Interface mutations in a minibinder against bacterial chromate reductase

The binder covers a patch of bacterial chromate reductase where a helix near the C-terminus runs beside the end of an earlier helix and its following loop. The patch has a largely nonpolar centre, exposed backbone and an acidic edge.

Target sequence: MTDRTIGYIVGSISSTSINRRLAKALERLAPAGTTLVEIPIADLPFYSQDHDADFPQVARDFKQAIADVDGVIIVTPEYSRSIPGVLKNALDWAARPYGQGAFDGKPTALIGTSGSAIGTATAQQHLKAIMSHLNAPTMGQPEGYVQSQPGVFTDSGEVTNDETAEFLVGYLTAFNALVDRYAKTPAAV

Starting binder, 66 residues: SSAEANRVMKRARKLLKKVKPGSMASYVLKAVLSLFKKARKRGASPKEMAQLIRVGRRVIKKYQGQ

A model of the two together, with the target as the first chain:
Amino acid sequence: MTDRTIGYIVGSISSTSINRRLAKALERLAPAGTTLVEIPIADLPFYSQDHDADFPQVARDFKQAIADVDGVIIVTPEYSRSIPGVLKNALDWAARPYGQGAFDGKPTALIGTSGSAIGTATAQQHLKAIMSHLNAPTMGQPEGYVQSQPGVFTDSGEVTNDETAEFLVGYLTAFNALVDRYAKTPAAV
Amino acid sequence: SSAEANRVMKRARKLLKKVKPGSMASYVLKAVLSLFKKARKRGASPKEMAQLIRVGRRVIKKYQGQ
């Protein structure tokens, strides 16, 4: 595969999010020919079925951003042993209107970091169930449960731990392979 | 250094000839080589290059053991 574009969704909107730093690290470590672009979620209103017949432009633009990329990485903290409410809201918009889910057939990978040895794994179990329902082909290995100590990810996305940097290179490499597999397979009807 | 990066890339290319095409080892070695090229093009700092050298050595060691 020559060039590919990978969208990433940062599941928190905090200005100091360590998962935003992780997303920047993935951008820096992306191999040549792979471009990472953010798909922002902060401006999405709360989802309601009342809007299905008059879908807001911001939600249409969000779904189009997903459609325009070859695969999506969801980079999520763990809030209350689950995904953040703002991320769940984005996924609800992505699923609607009925029969027009943006993640249907979209190669997806899940990753998150925290100071805990859990590394957002509990949130990712909930997220795996959601992505299964949305019919997204989701990378099963390697798992993206990243424990990080303070300073491992800088504000500019530098990774100060060599083992972590090596892991992220392998993670991106594995996801690129999944994306390429789906690029070679004609879309199912 | 530039010389160290060249030595790591040469070792990575040699190992790439020995690993099974289409394997994860093949993909990761290619990814490392592309990161060196990308870093050189944008004039990466000595600190960033030093890390790529260390990561490259770790990848080579991992897949030389097969």

Binder helix 2 lies across target L29, P31, V169 and T173, while helix 3 faces the acidic target residues D162, E163 and E166. All structures and binding outcomes here are predicted, and none is measured. Each mutant is made from, and compared with, the best design so far, called the parent. Mutations always refer to binder residues.

1. The first mutant combines M24->F, K38->R and Q51->V. On the target, M24 touches A174, K38 hydrogen-bonds to the A30 backbone, and Q51 hydrogen-bonds to D162 and the V159 backbone. Predicted affinity is essentially unchanged, and the parent stays. F24 spreads over target G170, T173 and A174, R38 keeps the backbone bond, and V51 rests against target T160 and D162. Added packing may offset the loss of Q51's hydrogen bonds and of binder Y27's packing.

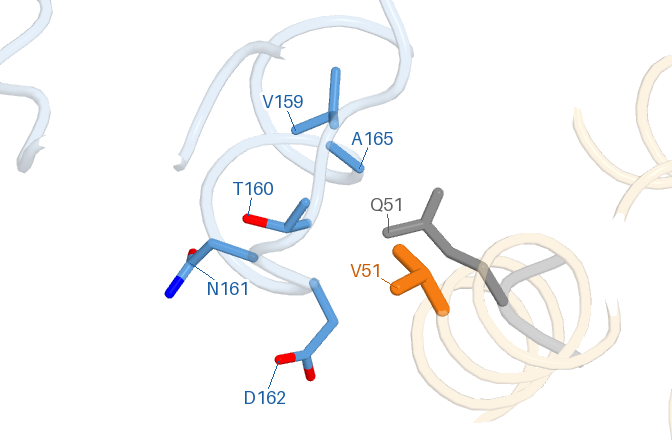
Q51->V near target V159, T160 and D162, with the old side chain gray, the new one orange and target residues blue. Throughout, dashed lines are the polar contacts of just the one model drawn; the text goes by what most predictions agree on, which may be fewer bonds.

2. A31->V, K38->E and V59->F alter an alanine that grazes target P31, V169 and T173, the lysine bonded to target A30, and a valine against target E166. This mutant is a far poorer predicted binder. No reliable complex emerges, so the cause is uncertain. Glutamate cannot replace lysine as a hydrogen-bond donor, and the two larger side chains may crowd the interface.

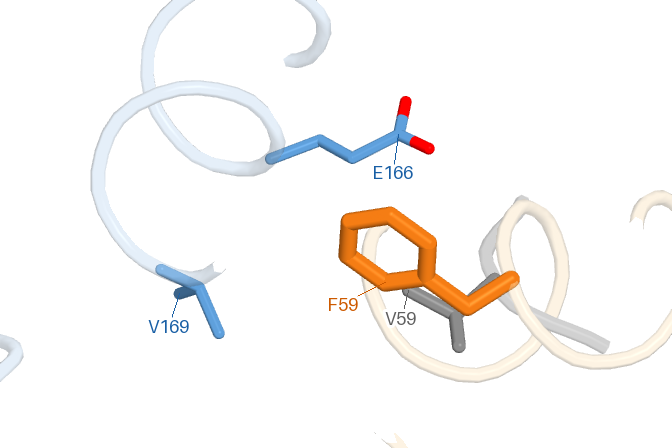
V59->F overlaid on the parent's pose, beside target E166 and V169.

3. M24->F is joined by A31->D and R54->Q. In the parent, M24 meets target A174, A31 makes only glancing contacts, and R54 forms a salt bridge with target D162. The combination is expected to enhance affinity and becomes the parent. F24 again covers target G170, T173 and A174 as binder Y27 loses its packing. D31 sits against target P31 and hydrogen-bonds to T173, while Q54 touches target D162 without the charge pairing. The new hydrogen bond is a plausible contributor, although no mutation is isolated.

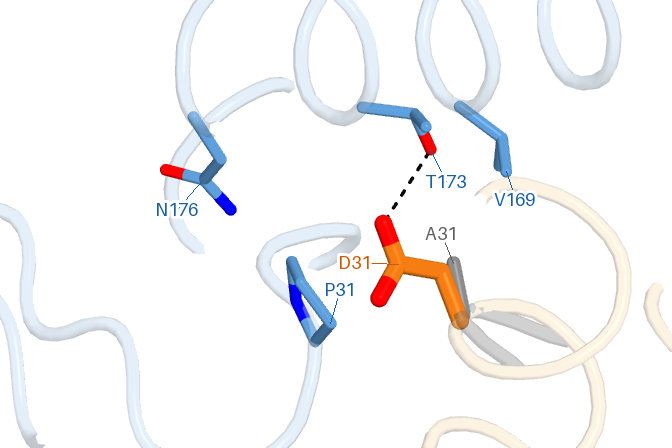
A31->D with target P31, V169, T173 and N176.

4. Q51->K replaces the glutamine bonded to target V159 and D162, and R58->I replaces an arginine that lies along target E163 and pairs with E166. The mutant is predicted to bind much more weakly and cannot be placed with confidence. Isoleucine cannot form the salt bridge and probably suits the acidic edge poorly, though K51 may share the blame.

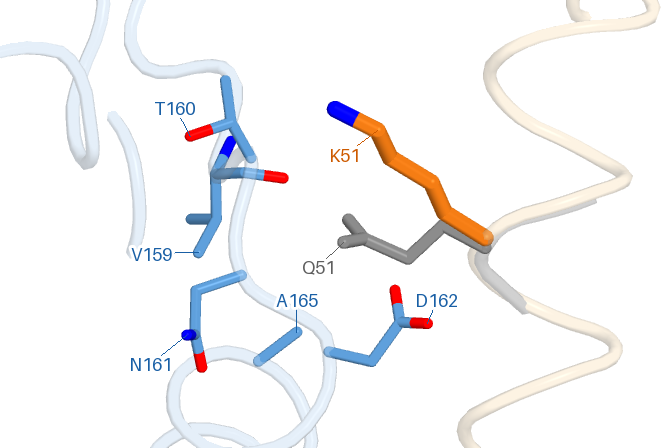
Q51->K overlaid on the parent's pose, near target V159, D162 and A165.

5. This mutant carries L35->K, Q51->V and V55->N. L35 nestles among target L29, P31 and V169, Q51 bonds to target V159 and D162, and V55 contacts target A165 and E166. A large reduction in affinity is expected, and the binding geometry is unresolved. Since Q51->V is tolerated in mutant 1, the likelier causes are a charge buried at position 35 and a polar group at 55.

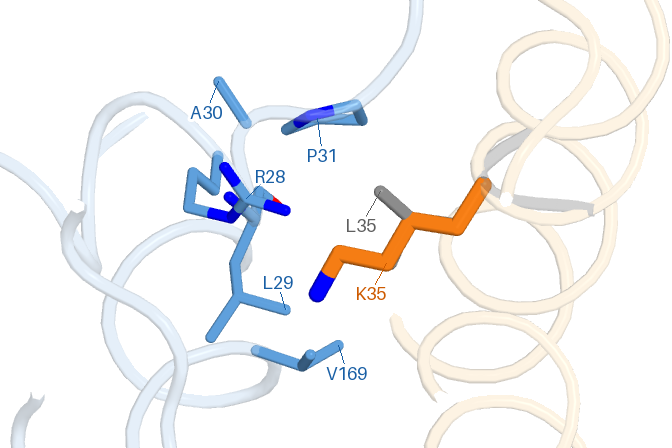
L35->K overlaid on the parent's pose, among target L29, P31 and V169.

6. V32->F, Q51->F and Q54->K change a valine that brushes target V169 and the two glutamines that meet target D162. The result is a much poorer predicted binder, with no dependable docking arrangement. The two aromatic rings may need more room than the interface offers.

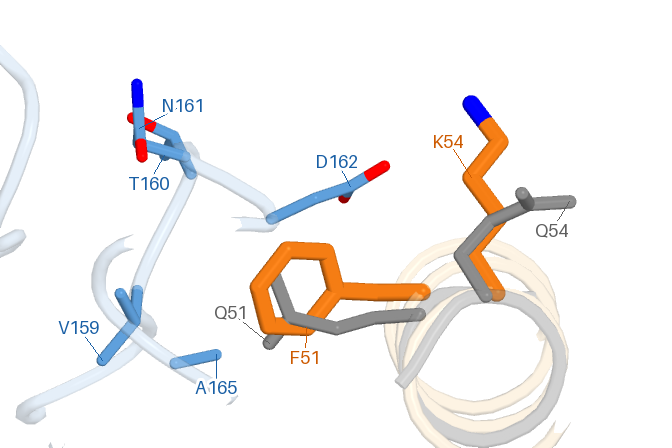
Q51->F and Q54->K with target V159, D162 and A165.

7. F24->Y, L35->F and V55->I each enlarge a contact residue. On the target, F24 covers G170, T173 and A174, L35 meets L29, P31 and V169, and V55 touches A165 and E166. Together they are expected to reduce affinity sharply. No trustworthy pose is available to explain why, but the failure of such conservative changes suggests little spare room at one or more of these sites.

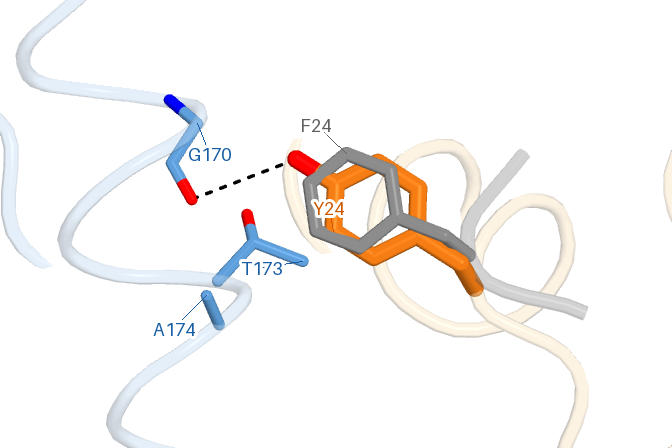
F24->Y beside target G170, T173 and A174.

8. S34->I replaces a serine hydrogen-bonded to the backbone of target A32, and Q54->R replaces the glutamine resting on target D162. Binding is predicted to be far weaker. I34 touches target M1, P31 and A32 but makes no hydrogen bond, while R54 recovers the starting salt bridge. The serine's loss is the likelier cause, as exposed backbone generally favors a polar partner.

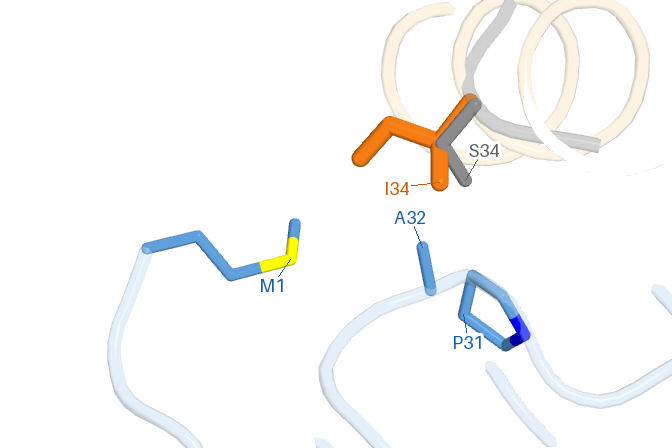
S34->I with target M1, P31 and A32.

9. Q51->T and Q54->K exchange both glutamines at target D162, the first of which also bonds to the target V159 backbone. The mutant is predicted to bind about as tightly as the parent, which is retained. T51 only skims target V159 and A165, and K54 touches target D162 without a salt bridge. As in mutant 1, Q51's hydrogen bonds appear dispensable.

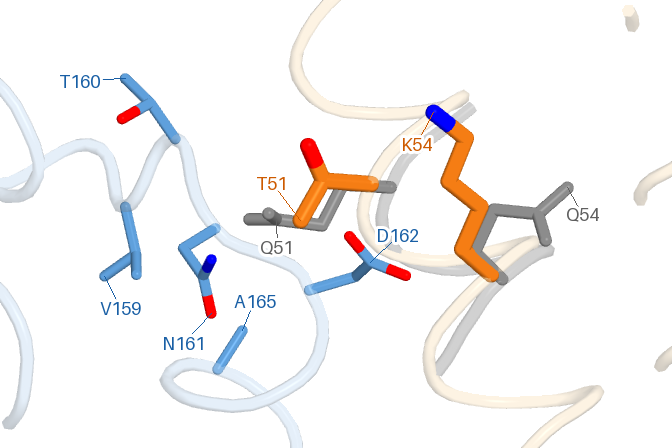
Q51->T and Q54->K near target V159, D162 and A165.

10. K38->I, E48->R and V59->F affect, respectively, the backbone bond to target A30, a salt bridge with target R28 and a faint contact with target E166. Expected affinity falls steeply, and the binder finds no well-defined position. R48 may repel target R28, and the isoleucine side chain cannot hydrogen-bond. F59, shared with mutant 2, may also contribute.

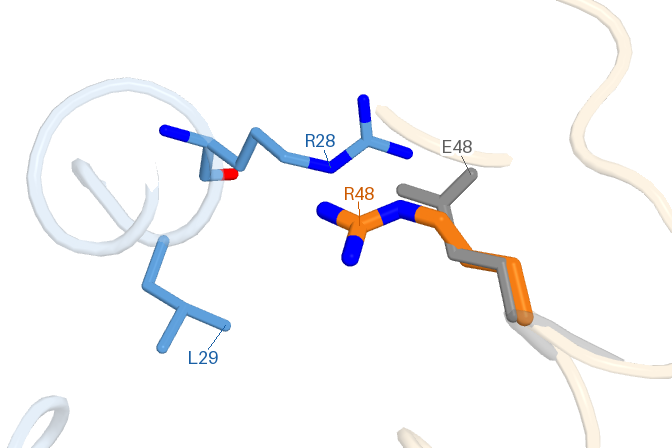
E48->R overlaid on the parent's pose, beside target R28 and L29.

11. F24->M reverts the ring lying over target G170, T173 and A174, and K38->N shortens the side chain bonded to target A30. This pair makes a far poorer predicted binder. M24 reaches only target A174, and N38 touches target A32 but loses the backbone bond. Either loss could be responsible, and renewed contact between binder Y27 and target A177 evidently does not compensate.

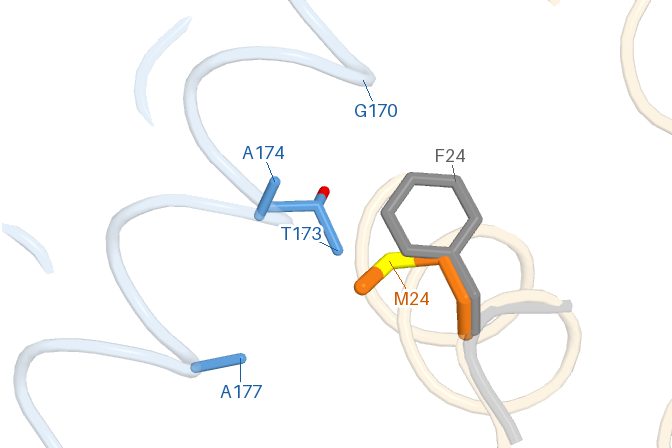
F24->M with target G170, T173, A174 and A177.

12. Y27->A trims a tyrosine that now scarcely reaches target T173, and Q54->R changes the glutamine against target D162. The mutant is predicted to bind more tightly, and both mutations are carried forward. R54 restores the salt bridge with target D162, while A27 remains marginal to the interface. Charge pairing may explain the gain, but removing an underused ring could also help. Mutant 8 shows that the salt bridge is no guarantee of improvement.

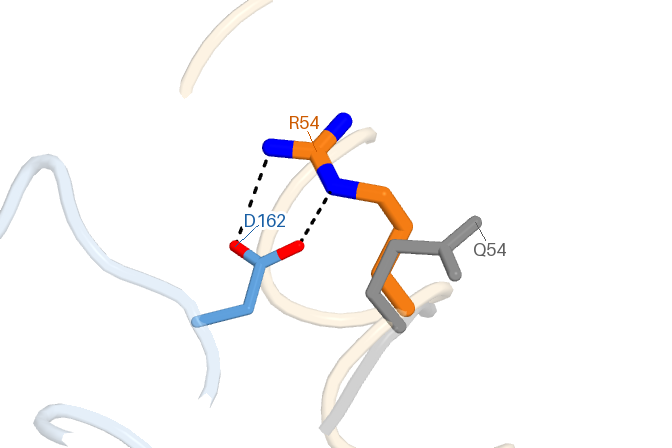
Q54->R beside target D162.

13. E48->M, R54->M and R58->Q replace the salt-bridge partners of target R28, D162 and E166, respectively. These mutations are expected to reduce affinity greatly. The binder shifts on the surface: M48 only grazes target L29, M54 has no lasting contact, and Q58 hardly reaches target E166. The charge pairs probably help position helix 3 as a group.

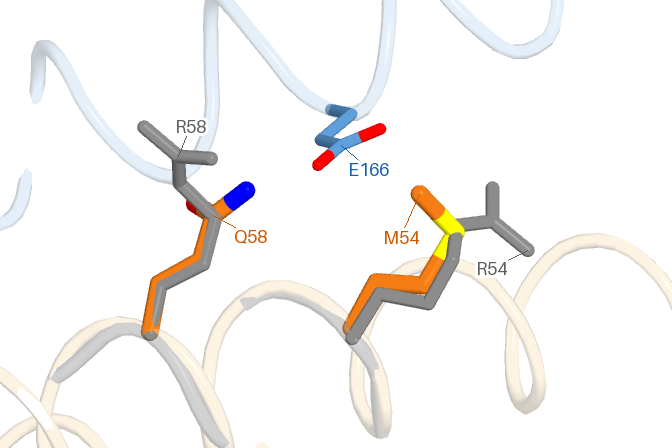
R58->Q and R54->M with target E166, the parent overlaid on the mutant's pose.

14. Q51->M, R54->H and V55->K alter the hydrogen bonds to target V159 and D162, the salt bridge to D162, and the packing against E166. Much weaker binding is predicted, with no convincing model of the complex. Although lysine might seem suited to the nearby acids, position 55 may be too enclosed for a long, charged side chain. Histidine, being mostly neutral, probably also forfeits the salt bridge.

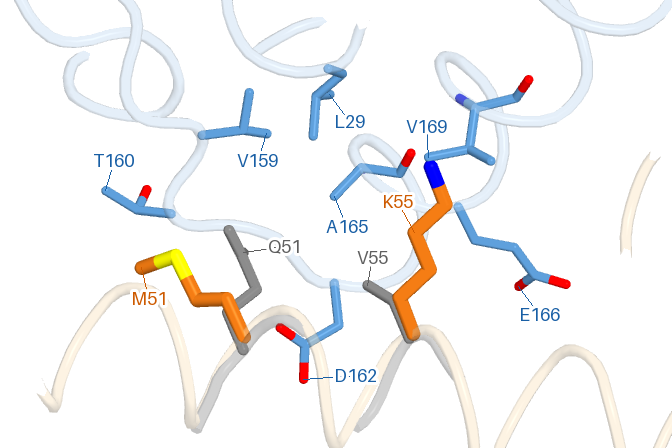
V55->K and Q51->M overlaid on the parent's pose, near target V159, D162, E166 and V169.

15. K38->R changes the lysine bonded to target A30, and A44->K changes a loop residue with no persistent target contact. The mutant is a poorer predicted binder, so the parent stands. R38 keeps the backbone bond and K44 does not engage the target, leaving the decline unexplained by the contacts.

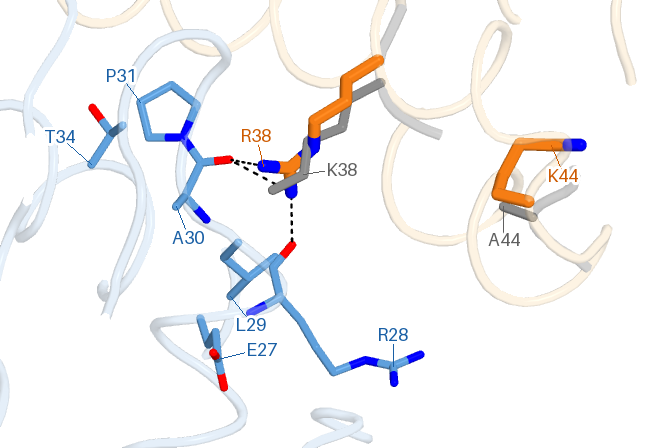
K38->R and A44->K with target E27, R28, A30 and P31.

The best design is mutant 12, which is predicted to bind more tightly than the start and has a confidently modelled interface. Its net mutations are M24->F, Y27->A and A31->D, with position 54 back at arginine.

Final binder sequence: SSAEANRVMKRARKLLKKVKPGSFASAVLKDVLSLFKKARKRGASPKEMAQLIRVGRRVIKKYQGQ

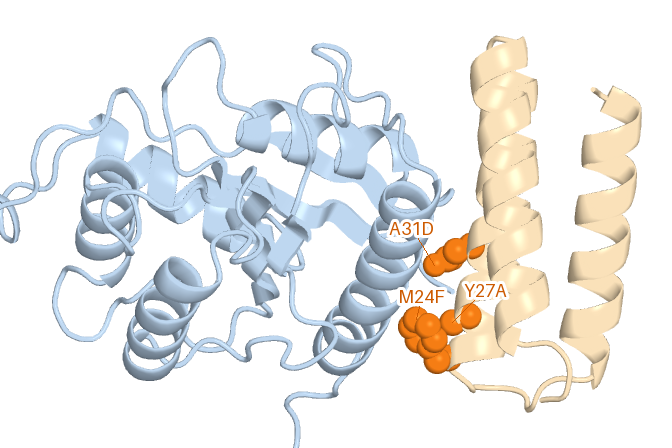
The final complex, with the target pale blue, the binder pale orange and side chains that differ from the start as orange spheres.

Because every mutant carries several mutations, preferences at single positions are inferences. On binder helix 2, the predictions favor phenylalanine at 24 over target G170, T173 and A174, and leucine at 35 among target L29, P31 and V169. Around these they favor hydrogen bonds, from binder D31 to target T173 and from binder S34 and K38 to the target backbone at A32 and A30. Alanine suffices at binder position 27.

On helix 3, the predictions favor a compact valine at 55 and complementary charges, with binder E48, R54 and R58 facing target R28, D162 and E166. Binder position 51 accepts glutamine, valine or threonine, and position 54 tolerates glutamine or lysine. The predictions argue against added bulk at binder positions 32, 35, 55 and 59, charged or polar groups at 35 and 55, loss of the backbone hydrogen bonds from 34 and 38, and removal of the salt bridges together.